The target is a putative ADP-ribose pyrophosphatase from Entamoeba.

Target sequence: MEHHPLDSFKYCPKCGNNKFLIETFKSKKCSLCGFHYFYNPAAAVGVFILNERGELLVGKRSFEPAKNTLDLPGGFVDFGENGETAAIREIEEETGLQLEIKQLKYLFSLPNEYIFSGFKVSTMDMFFKCIVPNSLVKGKDDISELKWVDIKSLDPSLFGLQSISQAVKMFMKSFY

Starting binder sequence: SEAEEEIERLLQQARALLEEHPRLSGGETYFIAQIIVQQALGGPLADLGEEERRRFFRRLQEVVEEVRAAR

Backbone model:
């Protein structure tokens, strides 16, 4: 039988009342205080960082879900950001590279769902590309063991998050 | 007292859960973090009285913001 995306959201987060009830197919409303929450996919970004040798910067996921699989630099969009500014922030946090918006090219977006602590998290992932000099980078935050890999021999299935694996496959096709 | 001690215990469990998974950032992740806490602590939360649960959720908002801001 179908389930509501907010089934695990049993109590009103504003007042704690247990009559936090299904209102629409993707929302709940508190019968006591009127707080009304709609579940929407979170905005996220991923970046294909290439060097001048045509190698792709990849890392290893440090946390669940899909811990220890390959990943791209990226993360959630924060307050006041668009996709480009989120991508620049995430790149600096995870690699130390400081880029300007004009160095990014938007490619495409993909839907994603993954399990996080037993709860499905939905995102809309925006993917960008940039080309940087072959420079030394260090893993931070959610990515460790950053390395440059030859994109021609890369296996997209090594990326544990479904949308990332699909994005890599799509990107590799355009590279040829 | 005893009720406040229980609320404090649950808040510490919530903080530990959120700190274990530090990928939660941004605006939408604020409510996702609260949903994850409710899923993990549903039993203990159901055992609280209405006033204690209200206090827990008021203080949980602060815990989520503290964990988010520490990143």
């Amino acid at each position: 039988m179908e389930h509501h995306p907010l089934d695990s959201f049993k109590y009103c987060p504003k007042c704690g009342n247990n009559k936090f009830l299904i209102e629409t197919f993707k929302s709940k409303k508190c019968s006591l205080c009127g707080f009304h929450y709609f579940y929407n996919p979170a905005a996220a970004v991923g970046v294909f960082i290439l060097n001048e040798r045509g190698e792709l910067l990849v890392g290893k996921r440090s946390f669940e879900p899909a811990k220890n699989t390959l990943d791209l630099p990226g993360g959630f969009v924060d307050f006041g950001e668009n996709g480009e500014t989120a991508a620049i922030r995430e790149i600096e946090e995870e690699t130390g590279l400081q880029l300007e918006i004009k160095q990014l090219k938007y490619l495409f977006s993909l839907p994603n769902e993954y399990i996080f602590s037993g709860f499905k998290v939905s995102t809309m992932d925006m993917f960008f590309k940039c080309i940087v000099p072959n420079s030394l980078v260090k893993g931070k935050d959610d990515i460790s063991e950053l390395k440059w890999v030859d994109i021609k021999s890369l296996d997209p299935s090594l990326f544990g998050l479904q949308s990332i694996s699909q994005a890599v496959k799509m990107f590799m096709k355009s590279f040829y | 007292s005893e009720a406040e001690e229980e609320i404090e215990r649950l808040l510490q469990q919530a903080r530990a859960l959120l700190e274990e998974h530090p990928r939660l950032s941004g605006g939408e992740t604020y409510f996702i973090a609260q949903i994850i806490v409710q899923q993990a602590l549903g039993g203990p939360l159901a055992d609280l009285g209405e006033e204690e649960r209200r206090r827990f959720f008021r203080r949980l908002q602060e815990v989520v913001e503290e964990v988010r801001a520490a990143r």

Every structure and every change in binding described here is a computational prediction, not an experimental observation.

## Mutant 1: F57L

We begin in the binder's third helix, where F57 rests against the target's Y11, P13 and G16. Replacing it with leucine is computed to be strongly unfavorable. The mutant cannot be placed on the target with any confidence. Leucine is still hydrophobic, so this target loop probably needs the broad, flat face of a ring.

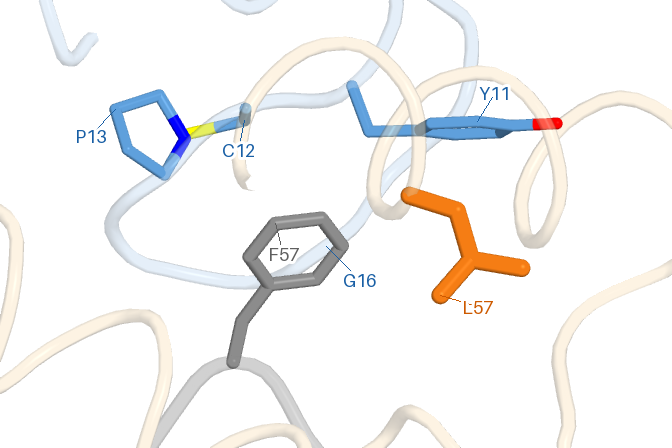
F57L overlaid on the earlier design's pose, with the old side chain in gray, the new one in orange, and target Y11, C12, P13 and G16 in blue. Throughout, dashed lines are the polar contacts of just the one model drawn; the text counts only contacts that most of the models share.

## Mutant 2: Q34K+R53V

Binder Q34, in the second helix, only grazes target P13. R53, in the third, lies along target Y11 and hydrogen-bonds to the backbone of G16. The pair of replacements is computed to be very unfavorable, and no reliable pose emerges. Valine has neither arginine's reach nor its hydrogen-bond donors, which could explain this, though the new lysine may share the blame.

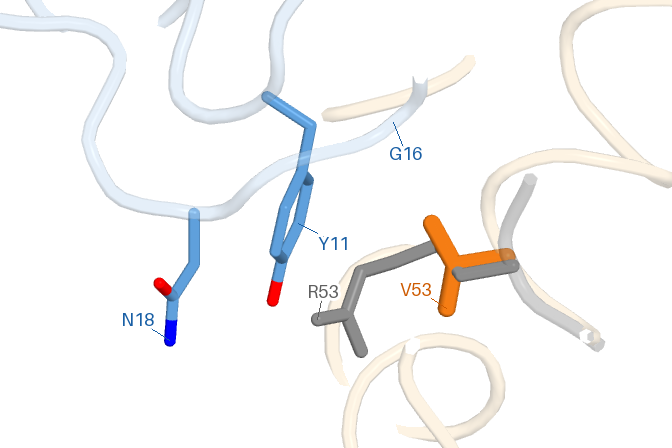
R53V overlaid on the earlier design's pose, near target Y11, G16 and N18.

## Mutant 3: G26L+Q38N

Both positions are in the binder's second helix. G26 brushes target V77 and D78, while Q38 contacts target F9 and Y11 and hydrogen-bonds to the backbone of K10 and Y11. Here the computed effect is strongly unfavorable, with the binder's placement left uncertain. Asparagine is one carbon shorter than glutamine and may fall short of that backbone, but we cannot separate its effect from the leucine's.

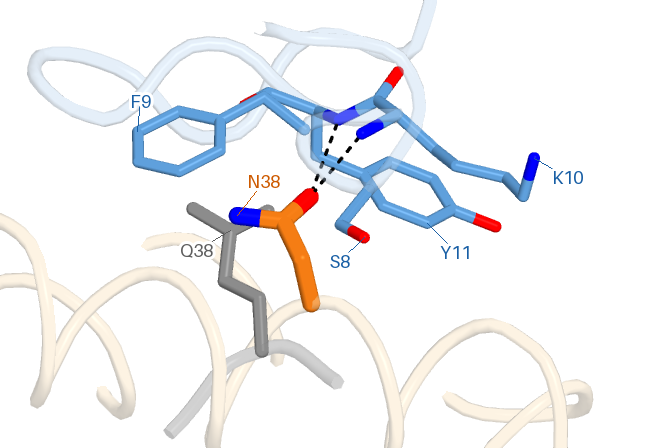
Q38N beside target S8, F9, K10 and Y11.

## Mutant 4: E20L

E20, in the binder's first helix, makes only glancing contact with target F63. Leucine here is computed to be about neutral, so we keep the starting design. The new side chain finds no consistent partner, suggesting that this position lies outside the working interface.

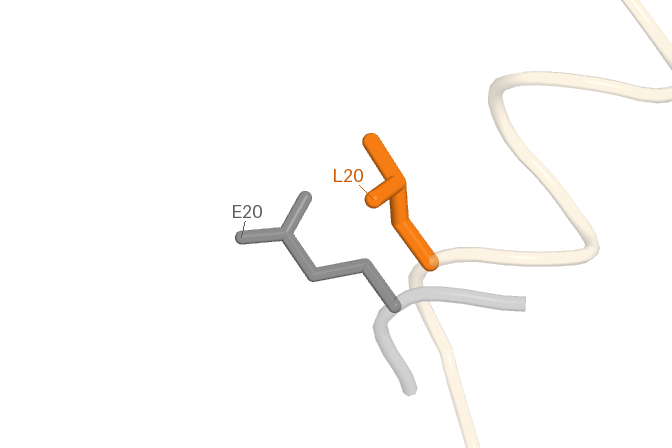
E20L, with no target residue close enough to be drawn.

## Mutant 5: E28D+L45F

Binder E28, in the second helix, sits against target A42, and L45, in the loop after that helix, against target Y11. Together the replacements are computed to be unfavorable. The aspartate only skims target A43 and V77, while the phenylalanine keeps the Y11 contact. Lost reach at position 28 is a plausible cause, although neither change is tested alone.

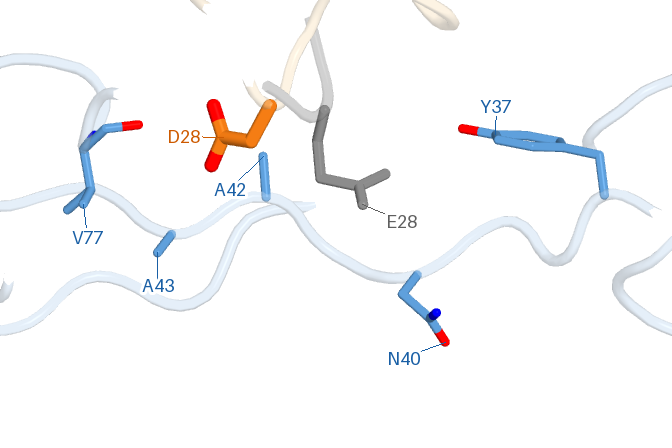
E28D among target Y37, N40, A42, A43 and V77.

## Mutant 6: A46I

In the same binder loop, A46 lightly touches target Y11. The switch to isoleucine is computed to be unfavorable. Its backbone now hydrogen-bonds to target Y11. Elsewhere, binder H21 trades its packing against target F116 for S117, and binder F31 reaches target L6. These contacts give no clear explanation for the decline.

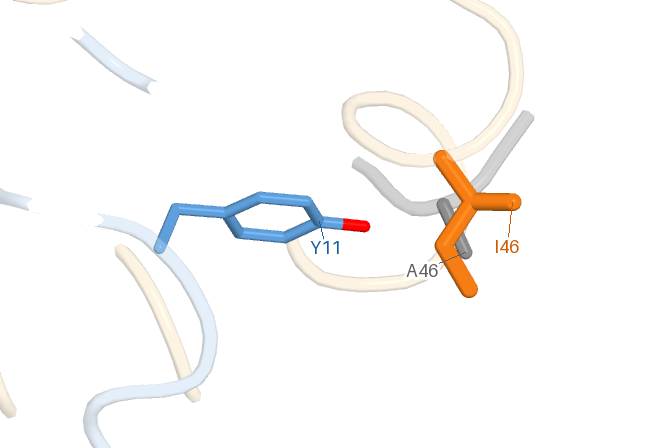
A46I next to target Y11.

## Mutant 7: R53K

We return to binder R53, with its hold on target Y11 and the G16 backbone. Lysine preserves the charge, and the computed result is unfavorable. It makes only faint contact with either residue, and the binder shifts. Binder Q39 loses target S8, while binder R23 gains a salt bridge to target E90. Charge alone seems insufficient at position 53: arginine's flat guanidinium group can both lie against a ring and donate hydrogen bonds.

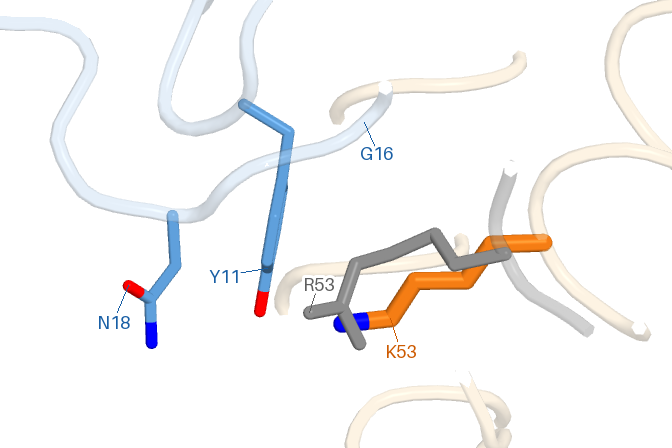
R53K near target Y11, G16 and N18.

## Mutant 8: I36W

I36, in the binder's second helix, nestles against target F116 and F119. Tryptophan in its place is computed to be unfavorable. The new ring meets target S117 and leaves both phenylalanines behind, probably because it is too large for the space isoleucine fills.

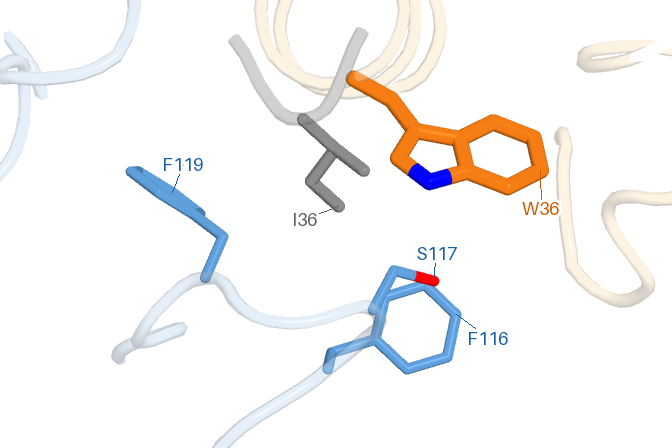
I36W with target F116, S117 and F119.

## Mutant 9: R23E

R23, in the loop between the binder's first two helices, forms a salt bridge with target D142. Reversing its charge is computed to be favorable, and this mutant becomes the best design so far.

The glutamate lies against target F116 and the pose shifts. Binder E28 gains target V121, and binder Y30 gains target Y37. Binder Q38 trades its packing against target Y11 for S8, which binder Q39 largely releases. The salt bridge is evidently dispensable, and giving it up may let the binder settle better against the hydrophobic surface.

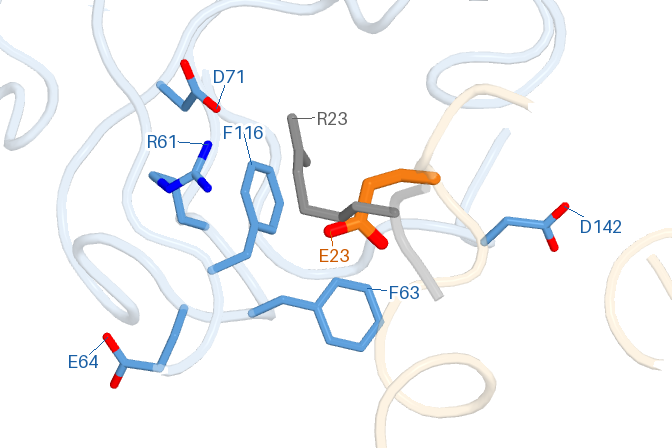
R23E amid target R61, F63, E64, D71, F116 and D142.

## Mutant 10: F31Q+Q34L

We now build on R23E. In the binder's second helix, F31 contacts target F9, Y37 and Y39, and Q34 contacts target F9 and P13. This double replacement is computed to be highly unfavorable. Leucine keeps both partners, but the new glutamine hardly reaches F9 and Y37. Binder E28 and I32 also lose target V121 and F119, respectively. Removing a ring from this aromatic cluster probably accounts for part of the cost.

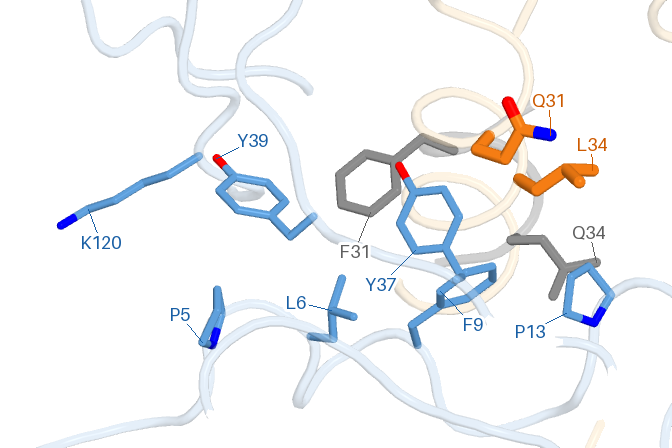
F31Q+Q34L with target P5, L6, F9, P13, Y37, Y39 and K120.

## Mutant 11: F31Q

Now binder F31, the partner of target F9, Y37 and Y39, is replaced by itself. The change is computed to be unfavorable, though less so than the pair. Glutamine stays against both tyrosines and hydrogen-bonds to target Y37 and the N40 backbone, but it loses F9, and the contacts of binder E28 with target V121 and binder I32 with target F119 disappear again. Hydrogen bonds apparently do not make up for the ring. The comparison also suggests that Q34L adds its own cost, at least alongside F31Q.

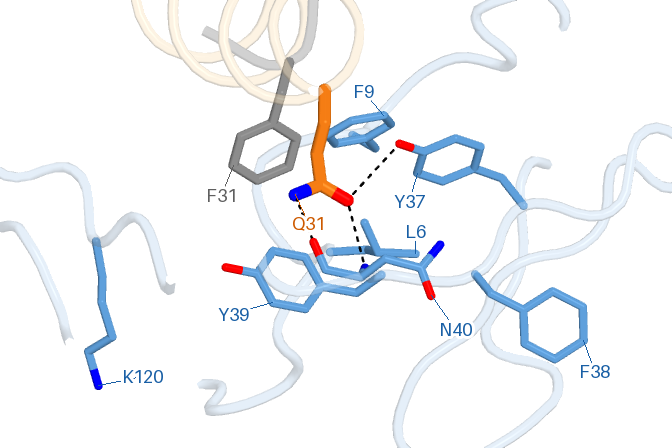
F31Q with target L6, F9, Y37, F38, Y39, N40 and K120.

## Mutant 12: F57Y

In the best design so far, binder F57 touches target Y11, C12, P13 and G16. Tyrosine adds a hydroxyl to its ring, and that is computed to be strongly unfavorable. No dependable pose is found. Taken with F57L, this suggests a closely fitted site, where the hydroxyl may lack either room or a hydrogen-bond partner.

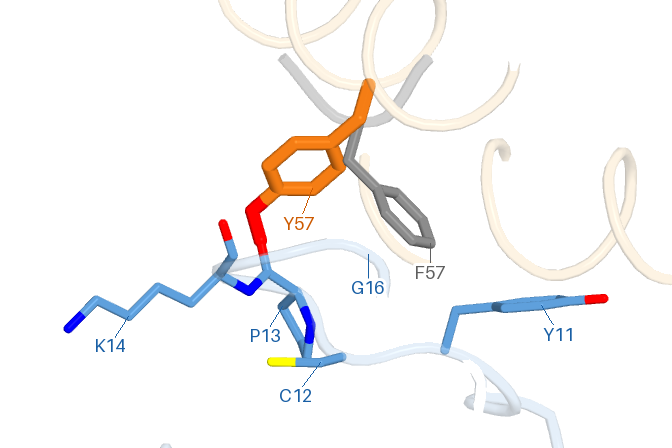
F57Y against target Y11, C12, P13, K14 and G16.

## Mutant 13: G26Y+Q39R

These positions lie toward opposite ends of the binder's second helix. G26 grazes target D78 and F79, and Q39 grazes target S8 and F119. The combination is computed to be favorable, so we carry both replacements forward with R23E.

The tyrosine settles against target F79, while the arginine remains as loosely engaged as the glutamine was. Binder R68 gains a salt bridge to target D78, and binder I32 loses target V121. The new aromatic contact is the likelier source of the gain, but no single mutant confirms it.

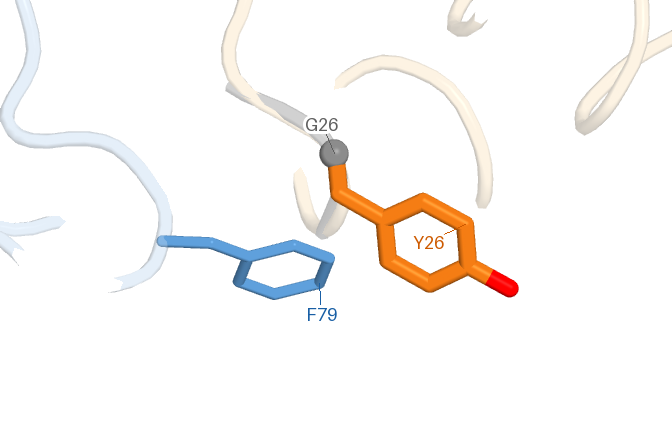
G26Y beside target F79.

## Mutant 14: E50R+R53N

In the binder's third helix, E50 contacts target G16 and N17 and hydrogen-bonds to N17. R53 still holds target Y11 and the G16 backbone. Replacing both is computed to be very unfavorable. R50 has no stable partner, N53 scarcely meets Y11, and the pose shifts, pulling binder E28 from target V121 and binder Y30 from target Y37. Losing the hydrogen bonds to this target loop is the probable cause, in line with the other mutants at position 53.

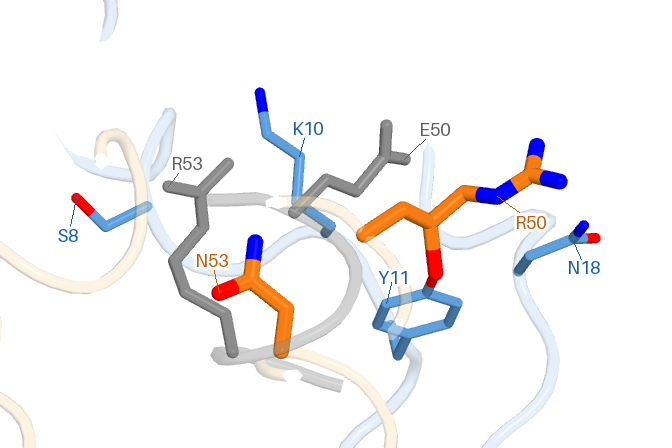
E50R+R53N, with the old binder overlaid on the new pose, near target S8, K10, Y11 and N18.

## Mutant 15: F31L+F57W

Binder F31 now touches target L6, F9 and Y39, and binder F57 covers target Y11, C12, P13 and G16. The computed outcome of changing both is strongly unfavorable. Leucine loses target L6, while tryptophan keeps its neighbors and adds a hydrogen bond to the P13 backbone. Farther away, binder H21, E23 and Y30 lose their links to target S117, F116 and Y37, respectively, though other contacts form. Altered shapes at these two sites may unsettle the wider fit, but we cannot apportion the cost.

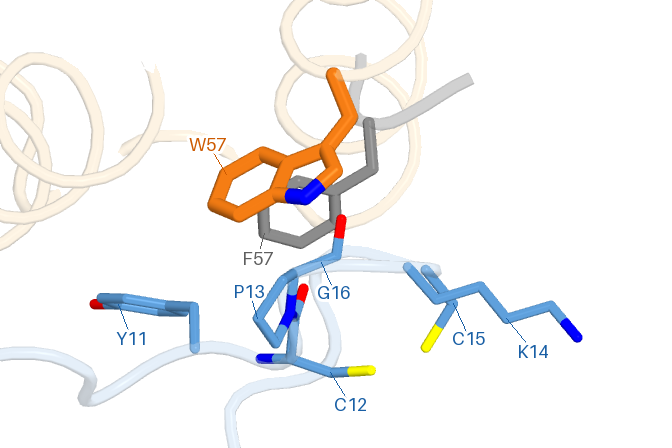
F57W against target Y11, C12, P13, K14, C15 and G16.

## Mutant 16: I35A

I35, in the binder's second helix, leans on target F119. Trimming it to alanine is computed to be unfavorable. Alanine still reaches F119, and binder I32 and R39 gain target F116 and F119, respectively. However, binder L17 loses F119, H21 its hydrogen bond to S117, and E23 its contact with F116. Isoleucine's bulk probably helps seat this whole region.

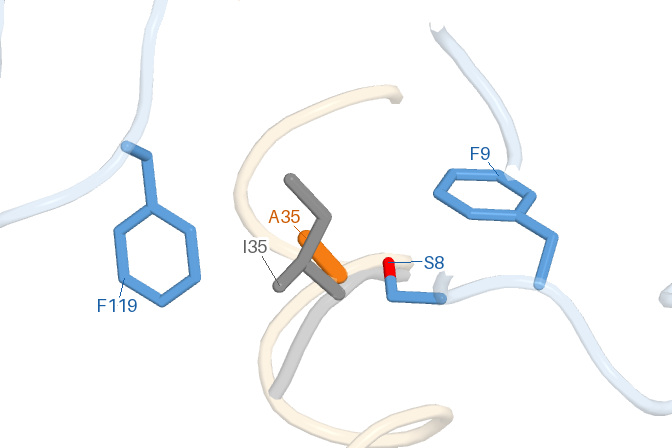
I35A near target S8, F9 and F119.

## What this target wants

The best design overall is R23E+G26Y+Q39R. It is predicted to bind far better than the starting design, with a confidently modelled interface.

Final binder sequence: SEAEEEIERLLQQARALLEEHPELSYGETYFIAQIIVQRALGGPLADLGEEERRRFFRRLQEVVEEVRAAR

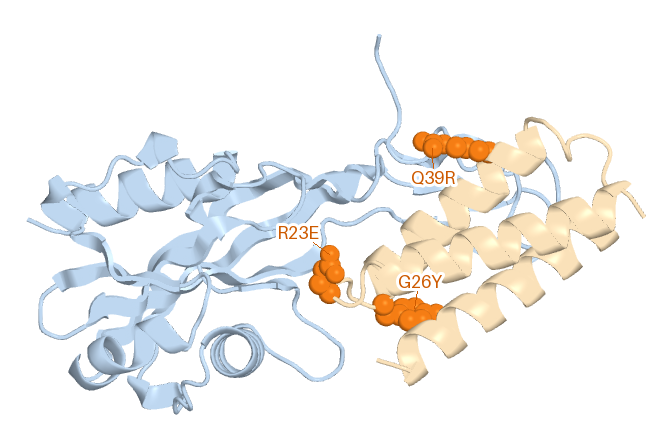
The final complex, with the target in pale blue, the binder in pale orange, and side chains that differ from the start as orange spheres.

Along the target loop from K10 to N17, the predictions favor precise shapes and hydrogen bonds to the backbone. They call for phenylalanine at binder position 57 and arginine at 53, where even tyrosine and lysine, respectively, fall short. Binder Q38 and E50 also hydrogen-bond to this loop and look worth keeping, although each is changed only in a pair.

Against the target's aromatic surface, the predictions favor well-fitted hydrophobic side chains: binder F31 among target L6, F9 and Y39, and binder I35 and I36 against target F119. At the edges, they prefer glutamate to arginine at binder position 23, near target F116, and favor Y26, facing target F79, in combination with R39.

The changes to avoid are a polar side chain at position 31, a tiny one at 35, a bulky ring at 36, and shortening the side chains that reach the target's backbone. An extra hydrogen bond or salt bridge does not by itself improve predicted binding here, and it seems to matter less than preserving the fit of the whole interface.